# Fitting an antibody Fv to a TipAS antibiotic-recognition domain

A surface that mixes acids, bases, amides and tyrosine rings poses a chemical problem: a binder must cover its nonpolar patches while giving buried polar groups partners to replace water. Such a site, built from helices and loops, lay on this target, a TipAS antibiotic-recognition domain-containing protein from Gammaproteobacteria. All structures and outcomes here were computed, and none was checked by experiment.

Target sequence: MNDHSSFYFQSYEQWRHAITVRCNITLTSEYARTRIAALNDASDTHTKEFAAKYGEAYLNQVIDWFSRAEQEA

Starting Fv: VH: QVQLQHSGGGLEQPGGSLRISCAASGFTISEYPMSWVRQAPGKGLQWVSTISGYAGLTHYADSVRGRFTVSRDTSKNMVYLQMNSLRVEDTALYYCVKGFFGDQFWGQGTLVTVSS VL: DIQMTQSPATLSVSPGETVTLSCRASQSVRDSVAWYRHKAGQAPMILVSGASSRASGAPARFSGSGYGTEFTLTITSLQSEDFAVYYCLQYYTYPLTFGQGTKVEVK

This is the structural model for those sequences.
Amino acid sequence: MNDHSSFYFQSYEQWRHAITVRCNITLTSEYARTRIAALNDASDTHTKEFAAKYGEAYLNQVIDWFSRAEQEA
Amino acid sequence: QVQLQHSGGGLEQPGGSLRISCAASGFTISEYPMSWVRQAPGKGLQWVSTISGYAGLTHYADSVRGRFTVSRDTSKNMVYLQMNSLRVEDTALYYCVKGFFGDQFWGQGTLVTVSS
Amino acid sequence: DIQMTQSPATLSVSPGETVTLSCRASQSVRDSVAWYRHKAGQAPMILVSGASSRASGAPARFSGSGYGTEFTLTITSLQSEDFAVYYCLQYYTYPLTFGQGTKVEVK
């Protein structure tokens, strides 16, 4: 049974739109930096859950999107 | 127009070193993960290494870890694979790959031959 | 490391047929699976990612399915350019690993 329809963002633009518009989050440098630190923390519970659900490669992709947002803020 | 231009392939002896390169045009390499995938003669595809986009995180296949280094020069829009302590089993066609799994662009590859 | 095992090793078929290729992971990779077509003399082409999402530029006759450890690629109405080797790839955890390939050849 394939009832898991994982939604993986396909681009930075799609991801950024979801964060800023759907979640109503302002992507400041400080916010991005905080998320990058948490996503790089192997002991962070939410990061562990994210990696278990979506895998390591996608976790790294999300870290890259926050890194771009930090630089462009 | 996205393009990936390979260079630096050739013949080396076991234990030698070689750097292969991938010149990108039509996109900025720091915006996408860039990967190396190889195919040895008569074999299937093998993932070798990836460098992530803005974060620059690197990952390696077990068979090359400690011997190969993926890197890039964002000012020249170039990706590199430095291959040290070469072995005969590193003989392969090496592809440079741009992007996420939903939308990828593959170069045509460069041949590396490791032979006594 | 996660081993990806493809079957069959070789499939002999005629143009216009519908074929289904299989890929099994040695442990769950959830839906982090991609499929590739590799014609001799050309670079590989990604067809599917996320187990079932058709990649940009991939022909509509390709569809993927699966979750966990069992995955399939279906090619409807096989065209001349589809006689090639097909690879599955898991990208759930490092190292990323390809299956050994399935060769689809003309009967």
């Amino acid at each position: 049974m394939n009832d898991h329809s994982s939604f993986y963002f396909q681009s930075y633009e799609q991801w950024r739109h979801a964060i800023t518009v759907r979640c109503n989050i302002t992507l400041t440098s400080e916010y991005a930096r905080t998320r990058i630190a948490a996503l790089n923390d192997a002991s962070d519970t939410h990061t562990k859950e994210f990696a278990a659900k979506y895998g390591e490669a996608y976790l790294n992709q999300v870290i890259d999107w926050f890194s771009r947002a930090e630089q462009e803020a | 127009q996205v393009q990936l231009q390979h260079s630096g392939g050739g013949l080396e002896q076991p234990g030698g070193s070689l750097r292969i390169s991938c010149a990108a045009s039509g996109f900025t390499i720091s915006e996408y993960p860039m990967s190396w995938v190889r195919q040895a003669p008569g074999k299937g595809l093998q993932w070798v290494s990836t460098i992530s986009g803005y974060a620059g995180l690197t990952h390696y296949a077990d068979s090359v870890r400690g011997r190969f280094t993926v890197s890039r020069d964002t000012s020249k829009n170039m990706v590199y694979l430095q291959m040290n302590s070469l072995r005969v089993e590193d003989t392969a066609l090496y592809y440079c790959v741009k992007g996420f799994f939903g939308d990828q662009f593959w170069g045509q590859g460069t041949l590396v031959t490791v032979s006594s | 490391d996660i081993q990806m095992t493809q079957s069959p090793a070789t499939l002999s078929v005629s143009p216009g047929e519908t074929v289904t290729l299989s890929c099994r992971a040695s442990q769950s990779v959830r839906d982090s699976v991609a499929w590739y077509r590799h014609k001799a003399g050309q670079a590989p082409m990604i067809l599917v990612s996320g187990a079932s999402s058709r990649a940009s530029g991939a022909p509509a006759r390709f569809s993927g399915s699966g979750y966990g450890t069992e995955f399939t690629l279906t090619i409807t109405s096989l065209q001349s350019e589809d006689f090639a080797v097909y690879y599955c790839l898991q990208y759930y955890t490092y190292p990323l690993t390809f299956g050994q390939g399935t060769k689809v050849e003309v009967k």

HC and LC mark the binder's heavy and light chains, each numbered sequentially rather than by an antibody convention. Each variant was made from, and compared with, the best design so far.

## 1. HC A55R

This swap in CDR-H2 was predicted to stabilize the complex and was carried forward. Alanine had offered only a backbone hydrogen bond to target Asp64. Arginine kept it, added a salt bridge to the same residue, bonded to the backbone of target Asn60 and lay along Ile63, Asp64 and Ser67. Pairing with the acid probably outweighed hydrogen bonds lost by HC His59 and LC Arg30.

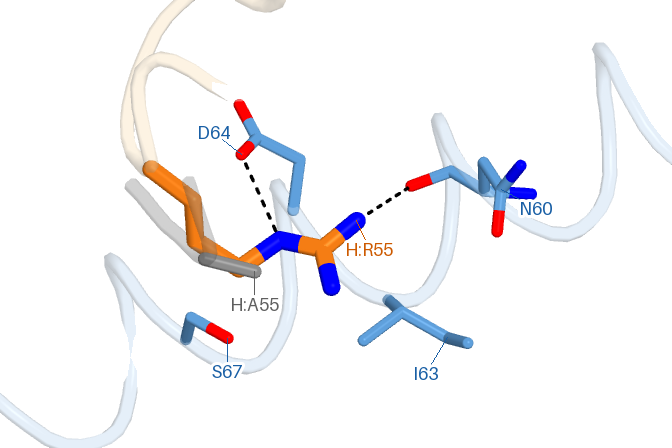
HC A55R, with the old side chain in gray, the new one in orange, and target Asn60, Ile63, Asp64 and Ser67 in blue. In every panel, a dashed line is a polar contact in that particular model; the text follows the consensus of the predictions, so the two can differ.

## 2. LC G50D

Aspartate at this CDR-L2 position was predicted to be severely damaging. Glycine had only grazed target Tyr8, whereas aspartate pressed against it, and LC Asp31 lost its hold on target Ser6. Crowding another carboxylate against this loop may have disturbed its fit.

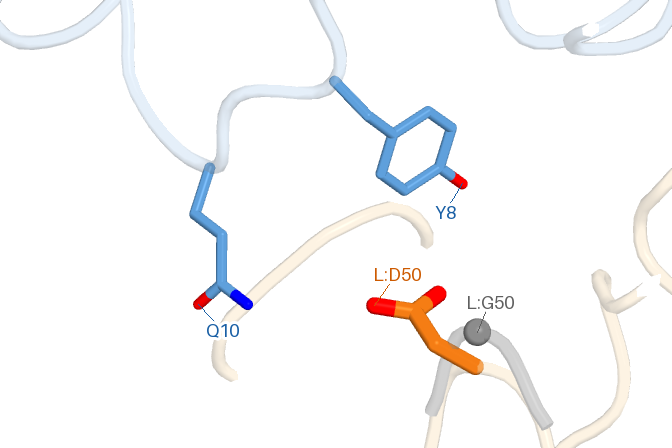
LC G50D beside target Tyr8 and Gln10.

## 3. LC D31T

Threonine in place of this CDR-L1 acid was predicted to destabilize the complex. Aspartate had hydrogen-bonded to target Ser6 and Tyr8, while threonine found no lasting partner. LC Tyr67 also parted from target His4, suggesting a looser grip on the target's N-terminal loop.

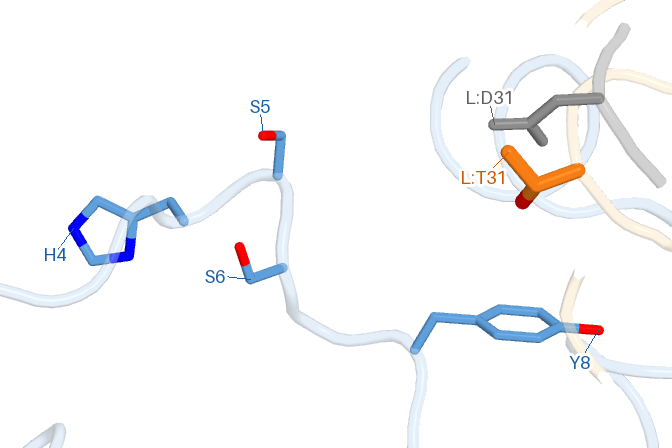
LC D31T with target His4, Ser5, Ser6 and Tyr8.

## 4. LC Y92V

The prediction for valine in CDR-L3 was strong destabilization. Tyrosine had rested against target Ala52, Tyr54 and Gly55, hydrogen-bonded to the Ala52 backbone and paired its own backbone with that of target Glu56. The variant could not be placed reliably, so its contacts were unknown, but a short, branched side chain probably could not span this patch.

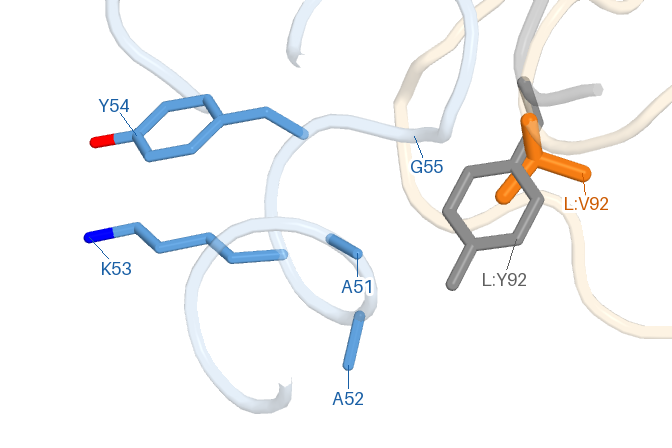
LC Y92V with the target stretch from Ala51 to Gly55.

## 5. HC G56H

Replacing this CDR-H2 glycine with histidine was predicted to be damaging. Neither residue engaged the target consistently, so the contacts did not explain the result.

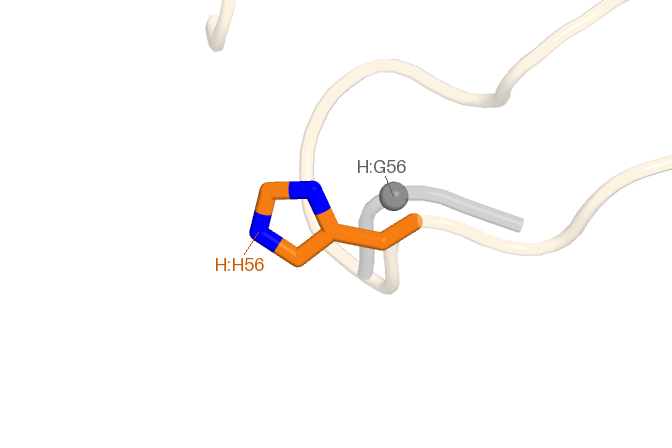
HC G56H, with no target residue near enough to draw.

## 6. LC S32R

This CDR-L1 variant was predicted to destabilize the complex. Serine had hydrogen-bonded to target Tyr8; arginine instead leaned on target Tyr8 and Tyr54, and neighboring LC Asp31 lost its bonds to target Ser6. The extra bulk apparently could not replace a well-placed hydroxyl, and the new charge found no acidic partner.

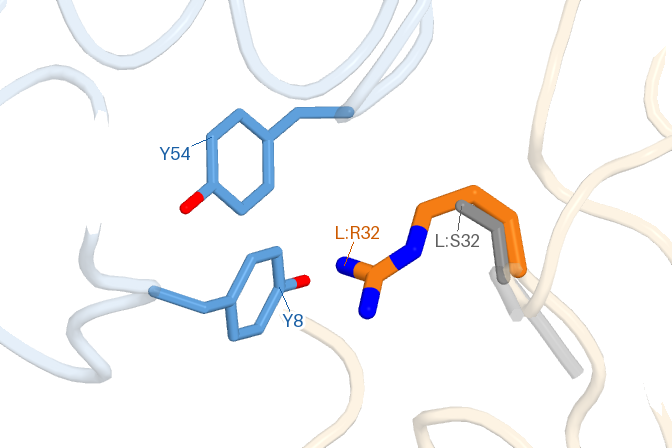
LC S32R next to target Tyr8 and Tyr54.

## 7. LC L96F

Phenylalanine at this CDR-L3 position was predicted to be tolerated, with no clear gain, so leucine stayed. The ring turned a glancing contact with target Ala57 into firmer packing, and HC Tyr54 gained contact with target Asp64. More contact alone did not seem enough to help.

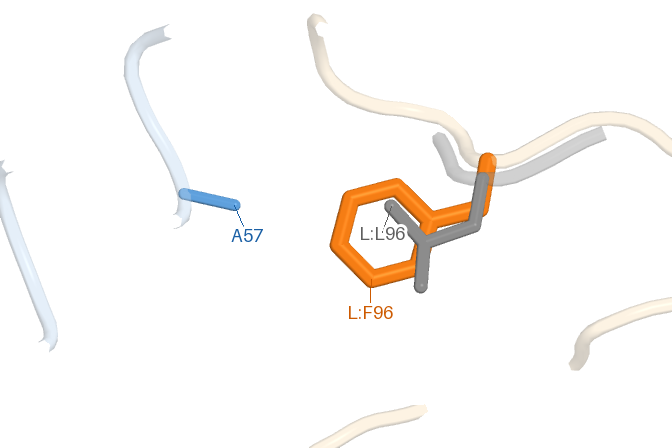
LC L96F beside target Ala57.

## 8. HC Y54Q

Exchanging this CDR-H2 tyrosine for glutamine was predicted to be damaging. The ring had lain against target Ser67, Arg68 and Gln71. Glutamine kept a backbone bond to target Asp64, touched Asp64, Ser67 and Arg68, and hydrogen-bonded to Gln71. A broad, rigid ring may have suited this helix better than a flexible amide.

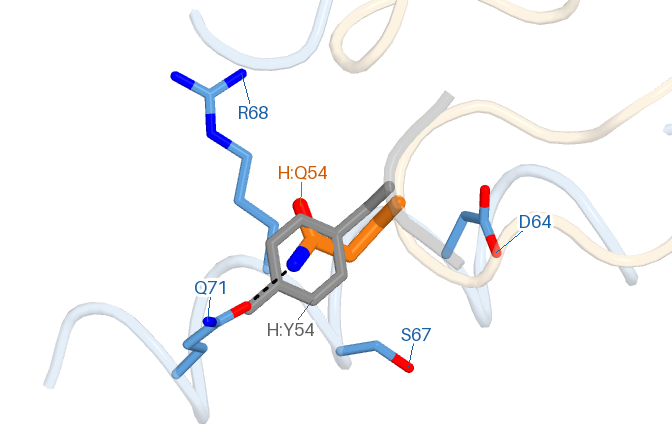
HC Y54Q with target Asp64, Ser67, Arg68 and Gln71.

## 9. HC E31M

Methionine in CDR-H1 was predicted to destabilize the complex greatly. It still lay against target Arg68 but could not form glutamate's salt bridge, and HC Arg55 lost packing against target Asp64 and Ser67. The charge pair seemed to matter much more than relief from the nearby like charge of target Glu13.

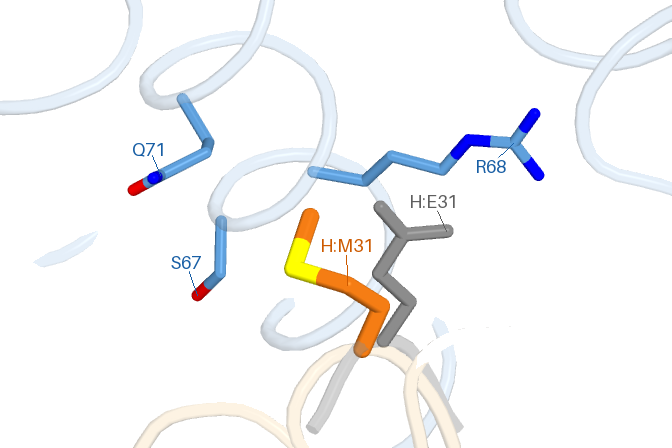
HC E31M near target Ser67, Arg68 and Gln71, with the old binder laid onto the new pose.

## 10. HC F101L

This CDR-H3 swap was predicted to be advantageous, and it joined HC A55R in the best design so far. Phenylalanine had contributed only a backbone hydrogen bond to target Gln10. Leucine instead nestled against target Tyr8 and Tyr58, suggesting that its smaller, branched shape fitted those rings better. Meanwhile, the acid close to HC Glu31 changed from target Glu13 to Glu72.

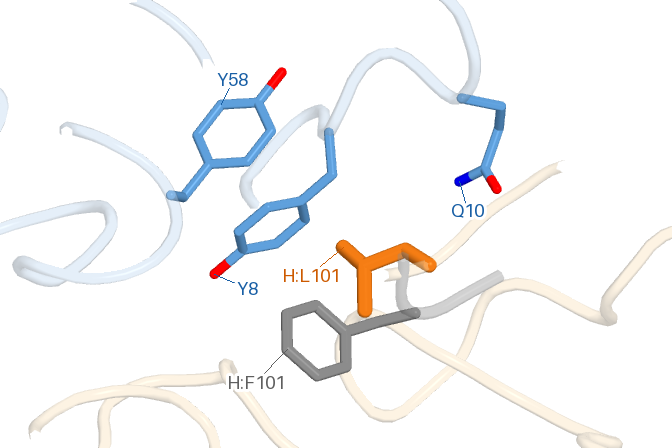
HC F101L with target Tyr8, Gln10 and Tyr58.

## 11. HC S52R

Another arginine in CDR-H2 was predicted to stabilize the complex and was kept. Serine's hydrogen bond to target Asp64 became a salt bridge, and arginine also bonded to the side chain and backbone of target Asn60. HC Gly53 lost its backbone bond to target Asp64, while HC Tyr54 left target Arg68 and Gln71 to pack against Ile36 and Ile63 and hydrogen-bond to Asn40. Both the charge pair and the resettled ring may have contributed.

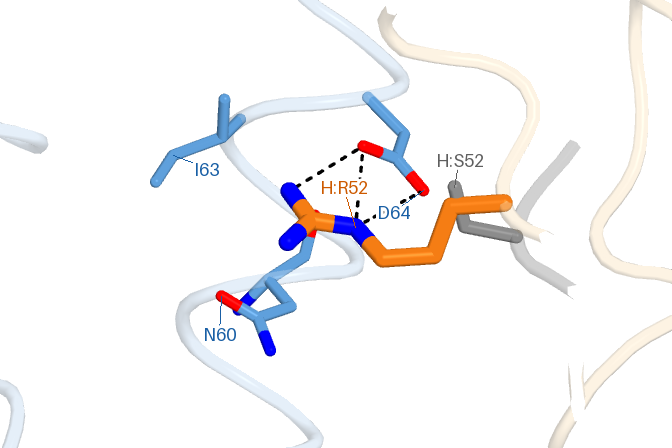
HC S52R with target Asn60, Ile63 and Asp64.

## 12. LC D31G

Glycine at this CDR-L1 position was predicted to be tolerated without benefit and was not adopted. Aspartate's bonds to target Ser6 and Tyr8 vanished, as did the backbone bond from LC Tyr94 to target Glu56. However, the backbones of LC Ser32 and LC Arg54 gained bonds to target Tyr8 and Gln10, respectively. That compensation, absent with threonine in the earlier design, may explain why the swaps differed.

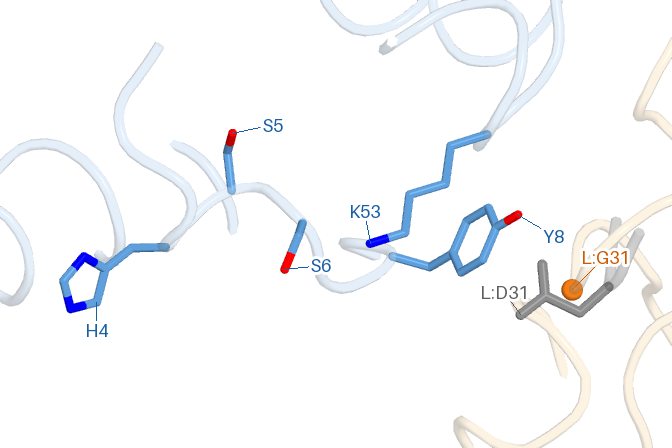
LC D31G with target His4, Ser5, Ser6, Tyr8 and Lys53.

## 13. HC T28D

Predicted stability was essentially unchanged by this CDR-H1 swap, and threonine was retained. Neither side chain held a steady contact with the target. HC Arg52 lost its bond to the backbone of target Asn60, apparently at little cost.

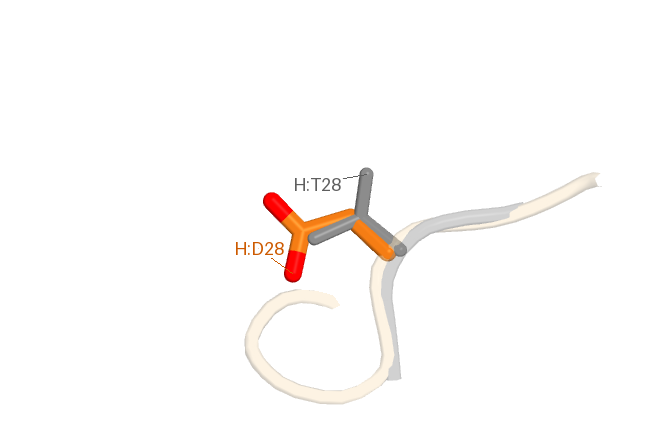
HC T28D, with no target residue close enough to show.

## 14. HC Y54R

Arginine at this CDR-H2 position was predicted to be severely damaging. It formed a salt bridge with target Glu70 and touched Gln71, but gave up tyrosine's packing against target Ile36, Ile63, Asp64 and Ser67 and its bond to Asn40. Together with the glutamine variant, this suggested that new polar contacts were a poor trade for the ring.

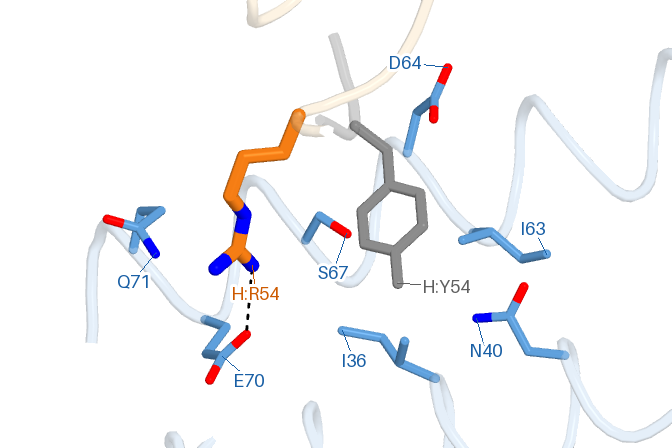
HC Y54R with target Ile36, Asn40, Ile63, Asp64, Ser67, Glu70 and Gln71.

## 15. HC E31Y

Tyrosine in place of this CDR-H1 glutamate was predicted to destabilize the complex sharply. The swap removed the charge that had paired with target Arg68, and no trustworthy pose emerged. As with methionine, losing the salt bridge was a plausible cause, though the ring's bulk may have added to it.

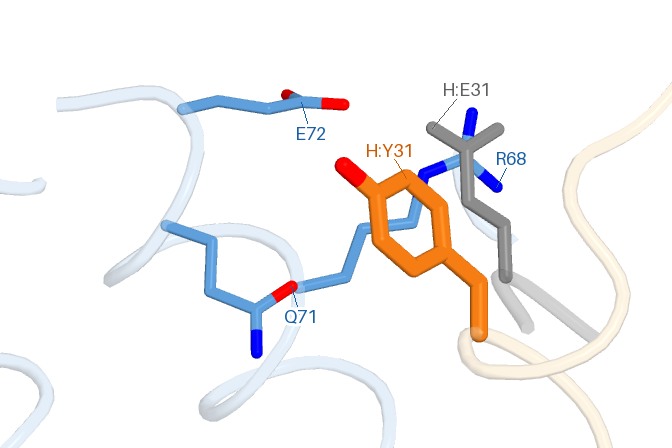
HC E31Y near target Arg68, Gln71 and Glu72, with the variant laid onto the earlier design's pose.

## What the target wants from a binder

The best design overall carried HC A55R, F101L and S52R. Its interface was modelled with confidence and was predicted to be far better than the starting one.

Final Fv: VH: QVQLQHSGGGLEQPGGSLRISCAASGFTISEYPMSWVRQAPGKGLQWVSTIRGYRGLTHYADSVRGRFTVSRDTSKNMVYLQMNSLRVEDTALYYCVKGFLGDQFWGQGTLVTVSS VL: DIQMTQSPATLSVSPGETVTLSCRASQSVRDSVAWYRHKAGQAPMILVSGASSRASGAPARFSGSGYGTEFTLTITSLQSEDFAVYYCLQYYTYPLTFGQGTKVEVK

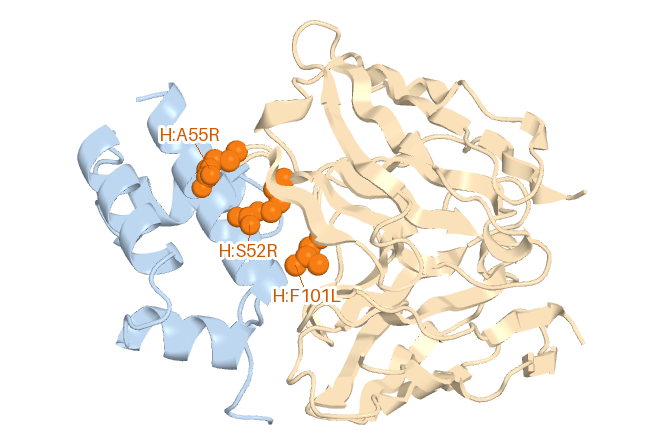
The final complex, with the target in pale blue, the binder in pale orange and the changed side chains as orange spheres.

On the heavy chain, the predictions favored complementary charges: an acid at HC 31 for target Arg68, and arginine at HC 52 for target Asp64 and Asn60. Arginine at HC 55 helped when introduced, although it was not among the final model's main contacts. They also favored tyrosine at HC 54 against target Ile36 and Ile63, and leucine at HC 101 against target Tyr8 and Tyr58.

On the light chain, they favored tyrosine at LC 92 across target Ala52 to Gly55, beside the unvaried LC Thr93 and Tyr94, which held target Glu56. Near target Tyr8 they preferred small residues: serine at LC 32, glycine at LC 50, and aspartate or glycine over threonine at LC 31.

The predictions argued against neutralizing HC Glu31, removing the rings of HC Tyr54 or LC Tyr92, crowding target Tyr8 with charged side chains, and putting histidine at HC 56. Arginine was favored where it met an acid without displacing a useful ring.